The target is a single-stranded DNA-binding protein from Thermomonosporaceae, possibly one domain of it.

Target sequence: MMNSDFCAEIIGHIDSDIRQIELRDGVGCSFRIQTLRTYTDEWGVLHNKPMWIPVITFDTTMTAKITRDFPRGSFVQIISRELRWNEPRQAKNGKYYNNVDFVIDAIESARNEVPADAGVIAGVTV

Starting nanobody: QVQLVESGGGLVQAGGSLRLSCAASGFDQEFASFYWYRQAPGKEREWVAAIYVLFNLKEYADSVKGRFTISRDNAKNTVYLQMNSLKPEDTAVYYCYVETEDEYWGQGTQVTVSA

The predicted pose of the binder on its target:
């Protein structure tokens, strides 16, 4: 078993329409997850921070599952084991921004429970 | 396209109440987070209250806890700030702020609390 890996857990609500992607050999999709990171600052004050995380899949079977089972607003758990670096996006001000998607490895309905050590991004209680 | 219109400000005596409204249009409000901020003359804009609609969660600054209540009326697409037990230090321009993937500010409504 190799000891190197990347794994991100994304728990939140699907915040956008499911955009389909035509592939040479099938159909993929992309969309956005709104998460809410809760943290306590050094003075003991609780804070909440909404974050928007782009996700993508190029798997036709997974696209069909998502389209069927997870409409906009669904509360989901996504496991991502791969990032996709795209060409930077050019904003209105002329600046270029990095454009990274989290590639979906697994997606399921989520319960309103957040692990204590949630990965890169954590969802919050409903 | 996005519009945020605050109303309900005015002059009130200390101990009184006001209800601010933020009428919102031009975006999917069920997916937004709504905030009230305020700015007194010569001071920095400070956060007052938030409602995270998707998460059904409300949050308040310590200075207003127990006196202010944020709420949302889905049918009217309006967010409210009920302000009770008002103090002179609550005097400020109150701003509605909305965060989706983008952010939007209202133009503000003046609240003046006289001693």
């Amino acid at each position: 078993m190799m000891n190197s890996d990347f794994c991100a857990e994304i728990i939140g609500h699907i915040d956008s329409d499911i955009r389909q992607i035509e592939l040479r050999d099938g159909v993929g999709c992309s969309f956005r997850i709104q998460t809410l990171r809760t943290y306590t600052d050094e003075w003991g004050v609780l804070h909440n921070k909404p974050m928007w995380i782009p996700v993508i899949t190029f798997d036709t079977t997974m696209t069909a599952k998502i389209t069927r089972d997870f409409p906009r607003g669904s509360f989901v758990q996504i496991i991502s084991r791969e990032l996709r670096w795209n060409e930077p996006r050019q904003a209105k001000n002329g600046k270029y921004y990095n454009n990274v998607d989290f590639v979906i490895d697994a997606i399921e309905s989520a319960r309103n429970e957040v692990p204590a050590d949630a990965g890169v991004i954590a969802g919050v209680t409903v | 396209q996005v519009q945020l219109v605050e109303s309900g400000g005015g002059l009130v005596q200390a101990g009184g109440s006001l209800r601010l409204s933020c009428a919102a249009s031009g975006f999917d409000q069920e997916f937004a987070s709504f905030y009230w901020y305020r700015q007194a003359p010569g001071k920095e804009r400070e956060w007052v209250a938030a409602i995270y609609v998707l998460f059904n969660l409300k949050e308040y600054a310590d200075s207003v806890k127990g006196r202010f209540t944020i709420s949302r009326d889905n049918a009217k697409n309006t967010v409210y700030l009920q302000m009770n037990s008002l103090k002179p230090e609550d005097t400020a321009v109150y701003y509605c702020y909305v965060e989706t993937e983008d952010e939007y500010w209202g133009q503000g409504t003046q609240v003046t609390v006289s001693a």

The site spans target strands bearing His13, Arg32, Gln34, Leu36, Asn48, Pro50, Trp52 and Phe75, and loops bearing Asp15, Arg72 and Gly119. Both chains are numbered sequentially, without antibody conventions. All structures and binding changes here are computed predictions, not observations. Every substitution is in the nanobody, and each round is compared with the reference, the best design so far.

## Round 1

Problem: What follows from changing Ser33 to Val in CDR1 and Phe55 to Trp in CDR2?

Solution: Predicted affinity is much higher, and this becomes the reference. Ser33 only grazes the target, whereas valine packs against target Pro50 and Trp52, which suit a nonpolar neighbor. Trp55 keeps phenylalanine's packing on target His13, Thr35 and Leu36, trades Val124 for Phe75, and hydrogen-bonds to Gln34. The pose shifts, and binder Leu54 loses its backbone hydrogen bond to target His13. Either substitution could drive the gain.

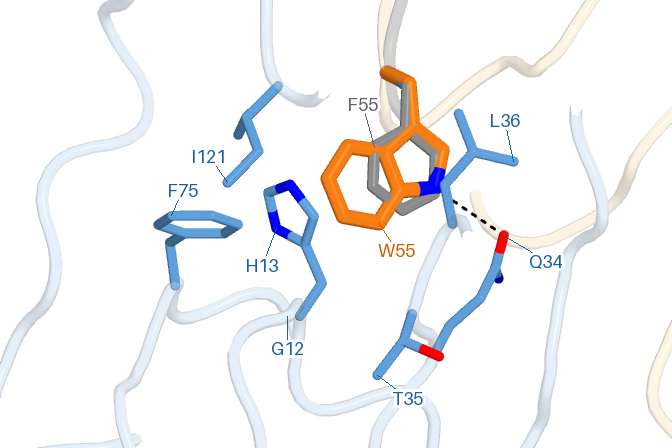
Phe55 to Trp, with the old side chain gray, the new one orange and target residues, including His13, Gln34 and Phe75, blue. Here and below, any dashes link polar atoms that lie close in one sampled model; the text goes by what most predictions agree on, which may be fewer bonds.

## Round 2

Problem: How does the design fare with Phe31 to Trp and Tyr35 to Thr in CDR1, plus Glu99 to Asp in CDR3?

Solution: Predicted affinity is far lower, and no reliable pose emerges. In the reference, Phe31 lies against target Asp15, Arg72 and Gly73, with a backbone hydrogen bond to Gln34. Tyr35 brushes target Pro50, and Glu99 rests on target Trp52. Tryptophan may be too bulky at 31, but the effects cannot be separated.

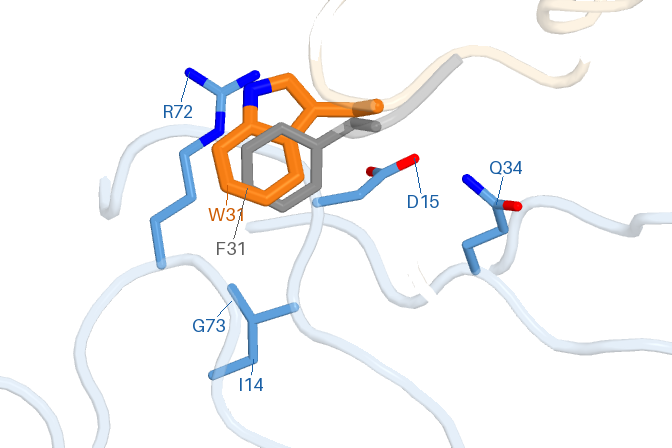
Phe31 to Trp near target Asp15, Gln34, Arg72 and Gly73.

## Round 3

Problem: What about Tyr35 to Lys, together with Leu57 to Glu and Glu59 to Tyr in CDR2?

Solution: The model gives much lower affinity and cannot place the nanobody confidently. Glu59 hydrogen-bonds to target Asn48 in the reference, while Tyr35 and Leu57 touch the target only lightly. New charges at the interface's edge may be costly, though no single cause is established.

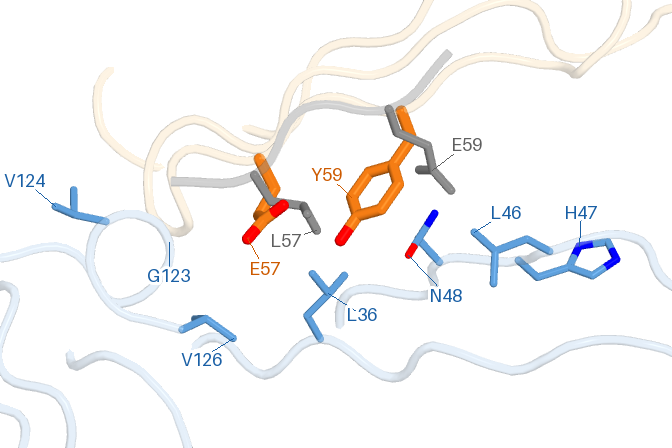
Glu59 to Tyr and Leu57 to Glu near target Leu36, Asn48 and Val124.

## Round 4

Problem: What does Glu101 to Gly in CDR3 do alone?

Solution: Predicted affinity is higher, making this the reference. Glu101 packs against target Arg32 and forms a salt bridge with it. Glycine only skims target Arg32 and Trp52, but binder Thr100 gains a backbone hydrogen bond to Arg32. Glycine's flexibility plausibly lets the loop settle into a fit worth more than the salt bridge.

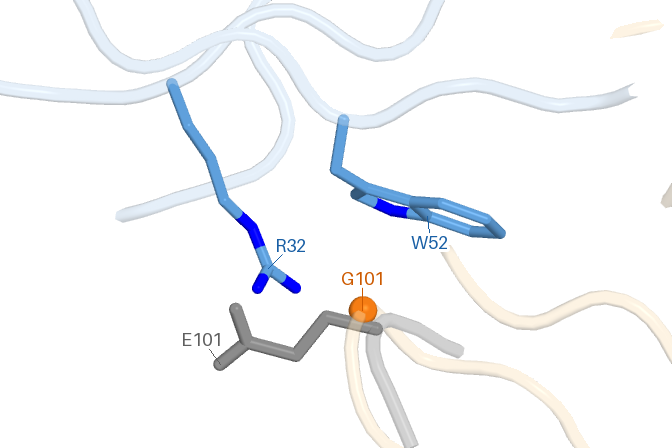
Glu101 to Gly beside target Arg32 and Trp52.

## Round 5

Problem: Do Asn56 to Pro in CDR2 and Glu103 to Lys in CDR3 matter?

Solution: Predicted affinity is about the same, so the reference stays. Both residues at 56 merely brush the target's tail around Thr125, and neither charge at 103 finds a steady partner. The pose shifts and binder Leu54 regains its backbone hydrogen bond to target His13, without evident benefit.

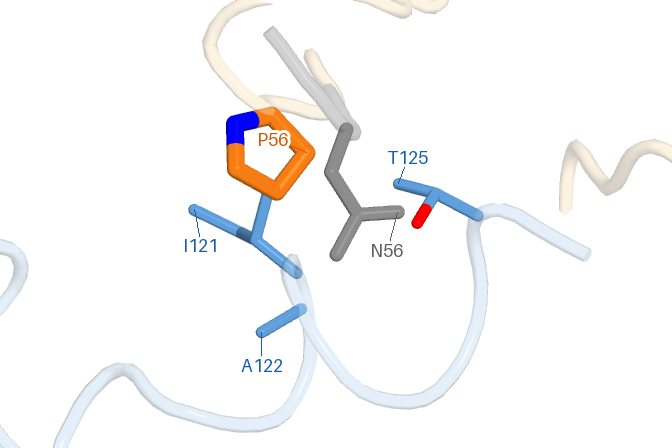
Asn56 to Pro near target Ile121, Ala122 and Thr125.

## Round 6

Problem: What is the effect of Leu57 to Ser with Glu103 to Asp?

Solution: The pair is set aside, as predicted affinity is lower. Leu57 packs on target Val124 in the reference, and the small, polar serine loses that hydrophobic contact. Position 103 has no steady contact before or after, so the leucine is the likelier loss.

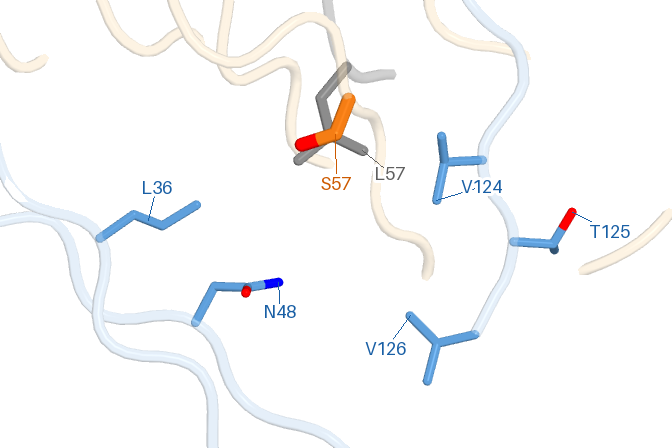
Leu57 to Ser near target Leu36, Asn48 and Val124.

## Round 7

Problem: How do Tyr52 to Gly in CDR2, with Thr100 to Ile and Gly101 to Glu in CDR3, compare?

Solution: Computed affinity is far lower, with no dependable pose. Glycine removes the tyrosine ring that lies across target Leu36, Asn48 and Pro50. The CDR3 substitutions undo round 4 and may disturb binder Thr100's backbone bond to target Arg32. Any of these could contribute.

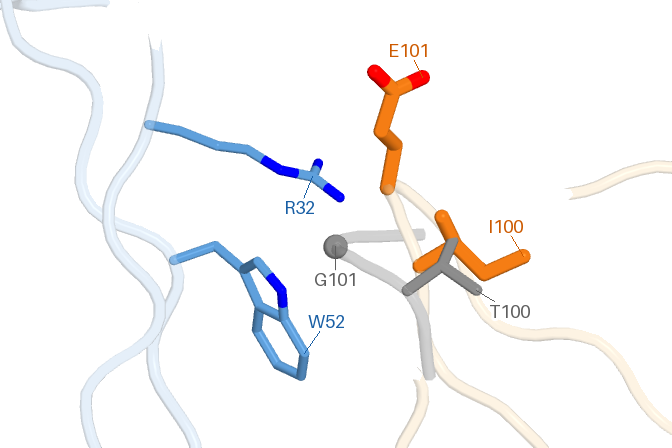
Gly101 to Glu and Thr100 to Ile, laid onto the reference pose beside target Arg32 and Trp52.

## Round 8

Problem: What happens with Lys58 to Ile and Glu59 to Thr in CDR2, plus Glu99 to Asp?

Solution: Higher predicted affinity makes this the new reference. Lys58 has no steady contact, while isoleucine lightly meets target Gly119 and Gly123. Thr59 gives up glutamate's hydrogen bond to target Asn48, and Asp99 packs on target Trp52 as glutamate does. Shedding two charges near the interface may help, but the contacts do not clearly explain the gain.

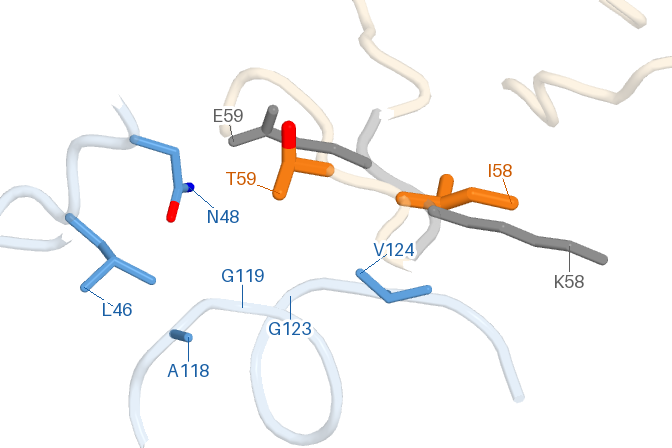
Glu59 to Thr and Lys58 to Ile near target Asn48, Gly119 and Gly123.

## Round 9

Problem: Where do Tyr35 to Gln, Leu54 to Pro in CDR2 and Glu103 to Asp lead?

Solution: They lead to much lower predicted affinity. Proline loosens leucine's packing on target His13 and Gln34 and may constrain the loop, while Gln35 loses tyrosine's light touch on target Pro50. Asp103 gains a hydrogen bond to target Asn93 and a salt bridge to Lys95, and binder Leu57 now packs on target Asn48, yet these additions do not compensate.

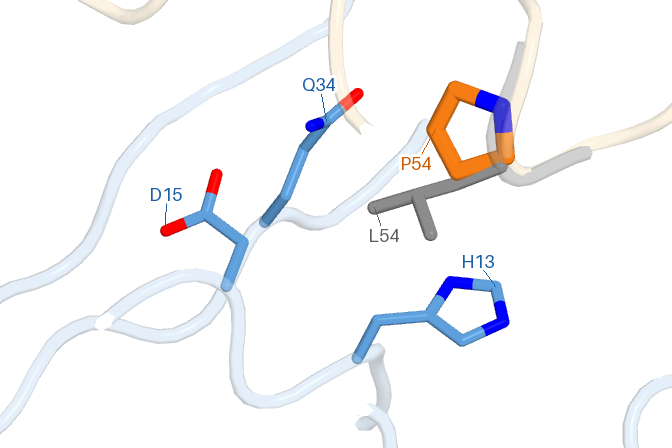
Leu54 to Pro near target His13, Asp15 and Gln34.

## Round 10

Problem: What results from two aromatic substitutions, Leu54 to Trp and Ile58 to Phe?

Solution: Predicted affinity is lower than the reference's. Trp54 keeps target His13 and reaches Phe75 and Asn112, but loses leucine's packing on Gln34. Phe58, like isoleucine, only grazes the target's tail, and binder Phe31 adds packing on target His13. Since proline at 54 also loosens the Gln34 contact, leucine's particular fit may matter more than size.

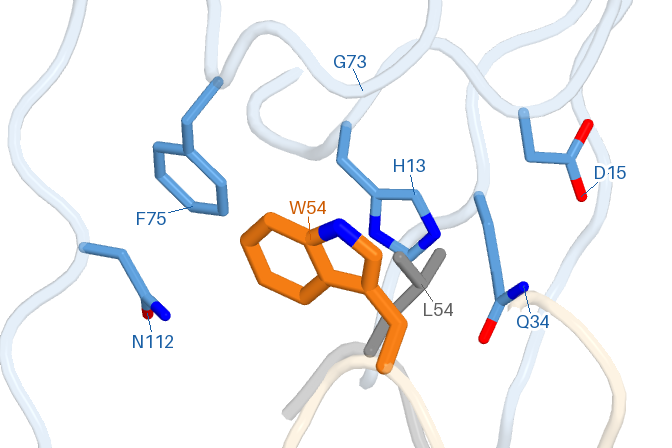
Leu54 to Trp near target His13, Gln34, Phe75 and Asn112.

## Round 11

Problem: How does the nanobody respond to Phe31 to Asp, Tyr52 to Glu and Ile58 to Val?

Solution: Modelled affinity is lower, and the pose is different. Asp31 abandons phenylalanine's site by target Asp15, Arg72 and Gly73 and just brushes target Asn99. Glu52 packs on target Trp52, losing tyrosine's contacts with Leu36, Asn48 and Pro50, including a hydrogen bond to the Asn48 backbone. Val58 makes only light contacts. Replacing two rings with acids probably removes anchors of the earlier pose.

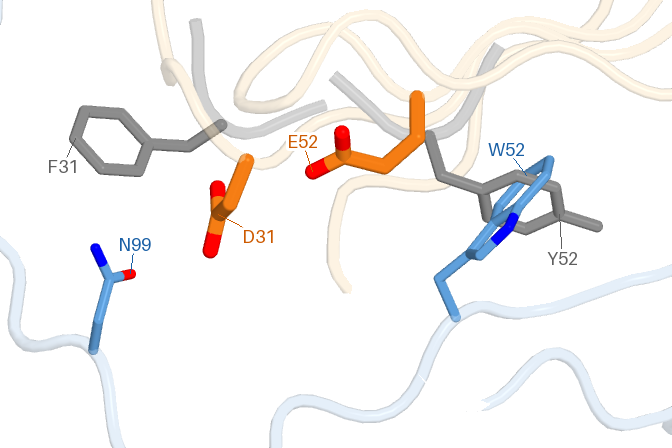
Phe31 to Asp and Tyr52 to Glu, with the old binder laid onto the new pose near target Trp52 and Asn99.

## Round 12

Problem: What does Ala32 to Gly in CDR1 change?

Solution: Predicted affinity is essentially unchanged, and the reference stands. Neither residue contacts the target steadily, so the methyl group seems dispensable.

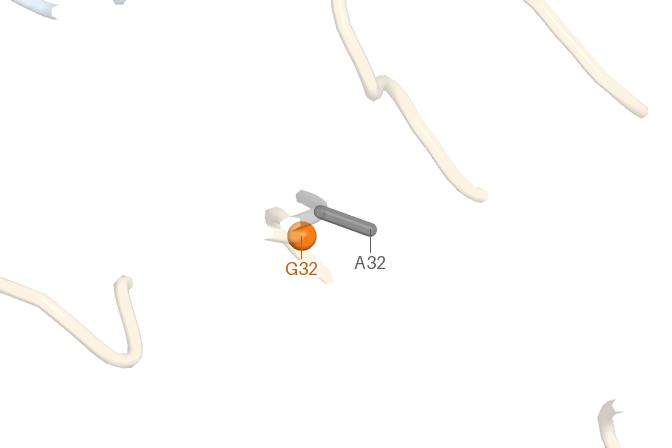
Ala32 to Gly, with no target residue close enough to draw.

## Round 13

Problem: What comes of Asp28 to Val in CDR1 with Leu57 to Phe?

Solution: Predicted affinity is much lower. Valine cannot keep aspartate's salt bridge to target Arg72 and loses steady contact altogether. Phe57 exchanges leucine's contact, now with target Gly119, for Leu36, Asn48 and Ala118, and the pose shifts. The lost charge pair is a plausible cause, but so is the larger ring.

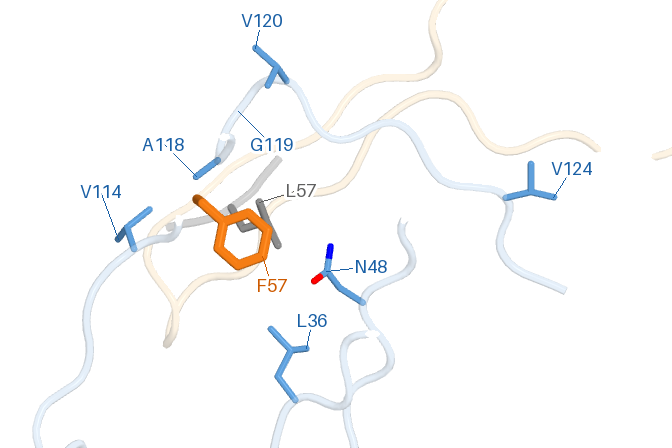
Leu57 to Phe near target Leu36, Asn48, Ala118 and Gly119.

## Round 14

Problem: What if Ala32 to Gly is paired with Glu103 to Asn?

Solution: Computed affinity stays level, and neither substitution is kept. Both positions lack steady target contacts before and after. Alongside round 12, this suggests that the charge at 103 contributes little.

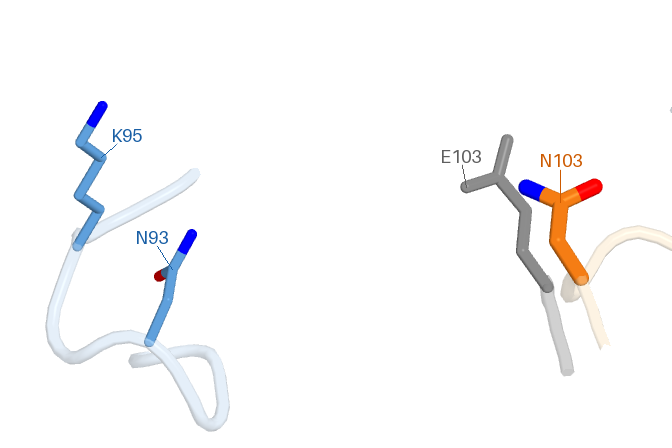
Glu103 to Asn near target Asn93 and Lys95.

## Round 15

Problem: How do Phe31 to Asp, Ile58 to Val and Thr100 to Trp fare together?

Solution: Far lower affinity is predicted, and the pose is uncertain. In the reference pose, Asp31 would replace a ring with a negative charge beside target Asp15. Bulky Trp100 might disrupt the backbone bond to target Arg32, while position 58 has only slight contacts to lose. The blame cannot be divided.

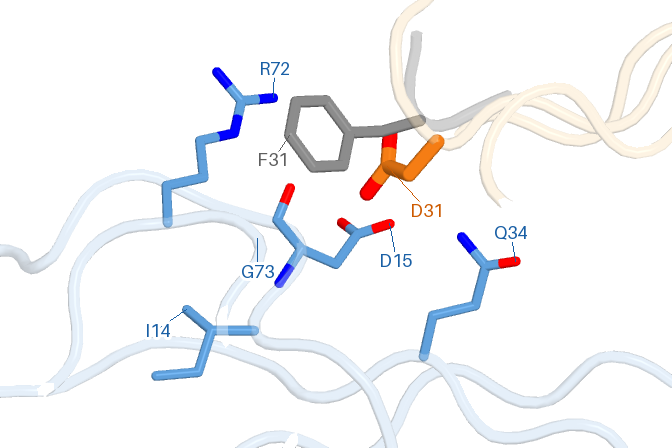
Phe31 to Asp, laid onto the reference pose near target Asp15, Gln34 and Arg72.

## Round 16

Problem: What is the effect of Tyr104 to Ser in CDR3?

Solution: The model shows no real change in affinity, so the reference remains. Neither side chain holds a steady target contact. Binder Asp28 loses its packing on target Arg72, at no apparent cost.

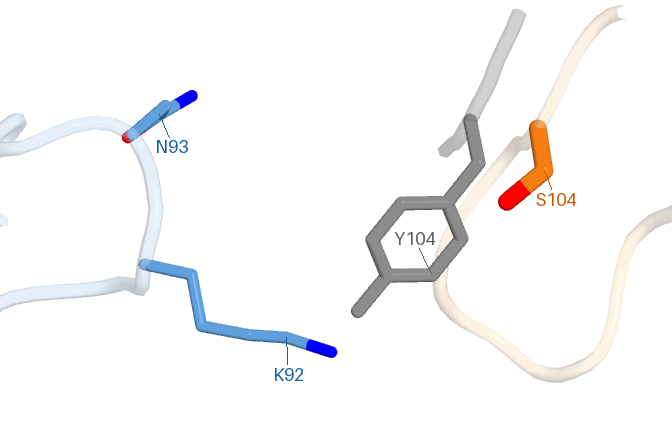
Tyr104 to Ser near target Lys92 and Asn93.

## What the target wants

The best design comes from round 8 and has much higher predicted affinity than the start, with a confidently modelled interface. It carries Val33, Trp55, Ile58, Thr59, Asp99 and Gly101.

Final nanobody: QVQLVESGGGLVQAGGSLRLSCAASGFDQEFAVFYWYRQAPGKEREWVAAIYVLWNLITYADSVKGRFTISRDNAKNTVYLQMNSLKPEDTAVYYCYVDTGDEYWGQGTQVTVSA

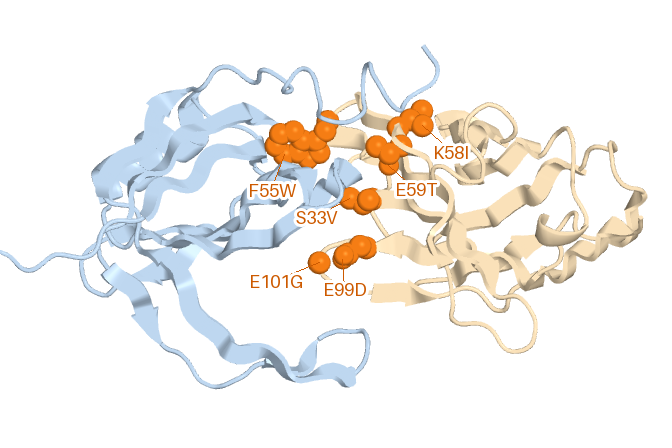
The final complex, with the target pale blue, the nanobody pale orange and side chains that differ from the start as orange spheres.

The predictions favor aromatic and aliphatic packing across the target's strands. Binder Phe31 sits by target Arg72 and Gly73, Val33 on Pro50 and Trp52, and Tyr52 across Leu36, Asn48 and Pro50. Binder Leu54 and Trp55 cover target His13 and Gln34, with the tryptophan reaching Phe75, while Leu57 meets the target's tail.

Among polar contacts, they favor an acid at binder position 28 facing target Arg72, and glycine at 101 so that the Thr100 backbone can bond to target Arg32. Binder Asp99 rests on target Trp52, and uncharged residues appear to suit 58 and 59. Binder positions 32, 56, 103 and 104 seem tolerant.

The predictions discourage acids at 31 and 52, tryptophan at 31, proline or tryptophan at 54, and replacing Asp28, Tyr35, Leu57 or Thr100. Each warning comes from combined substitutions, so none is established for one position alone.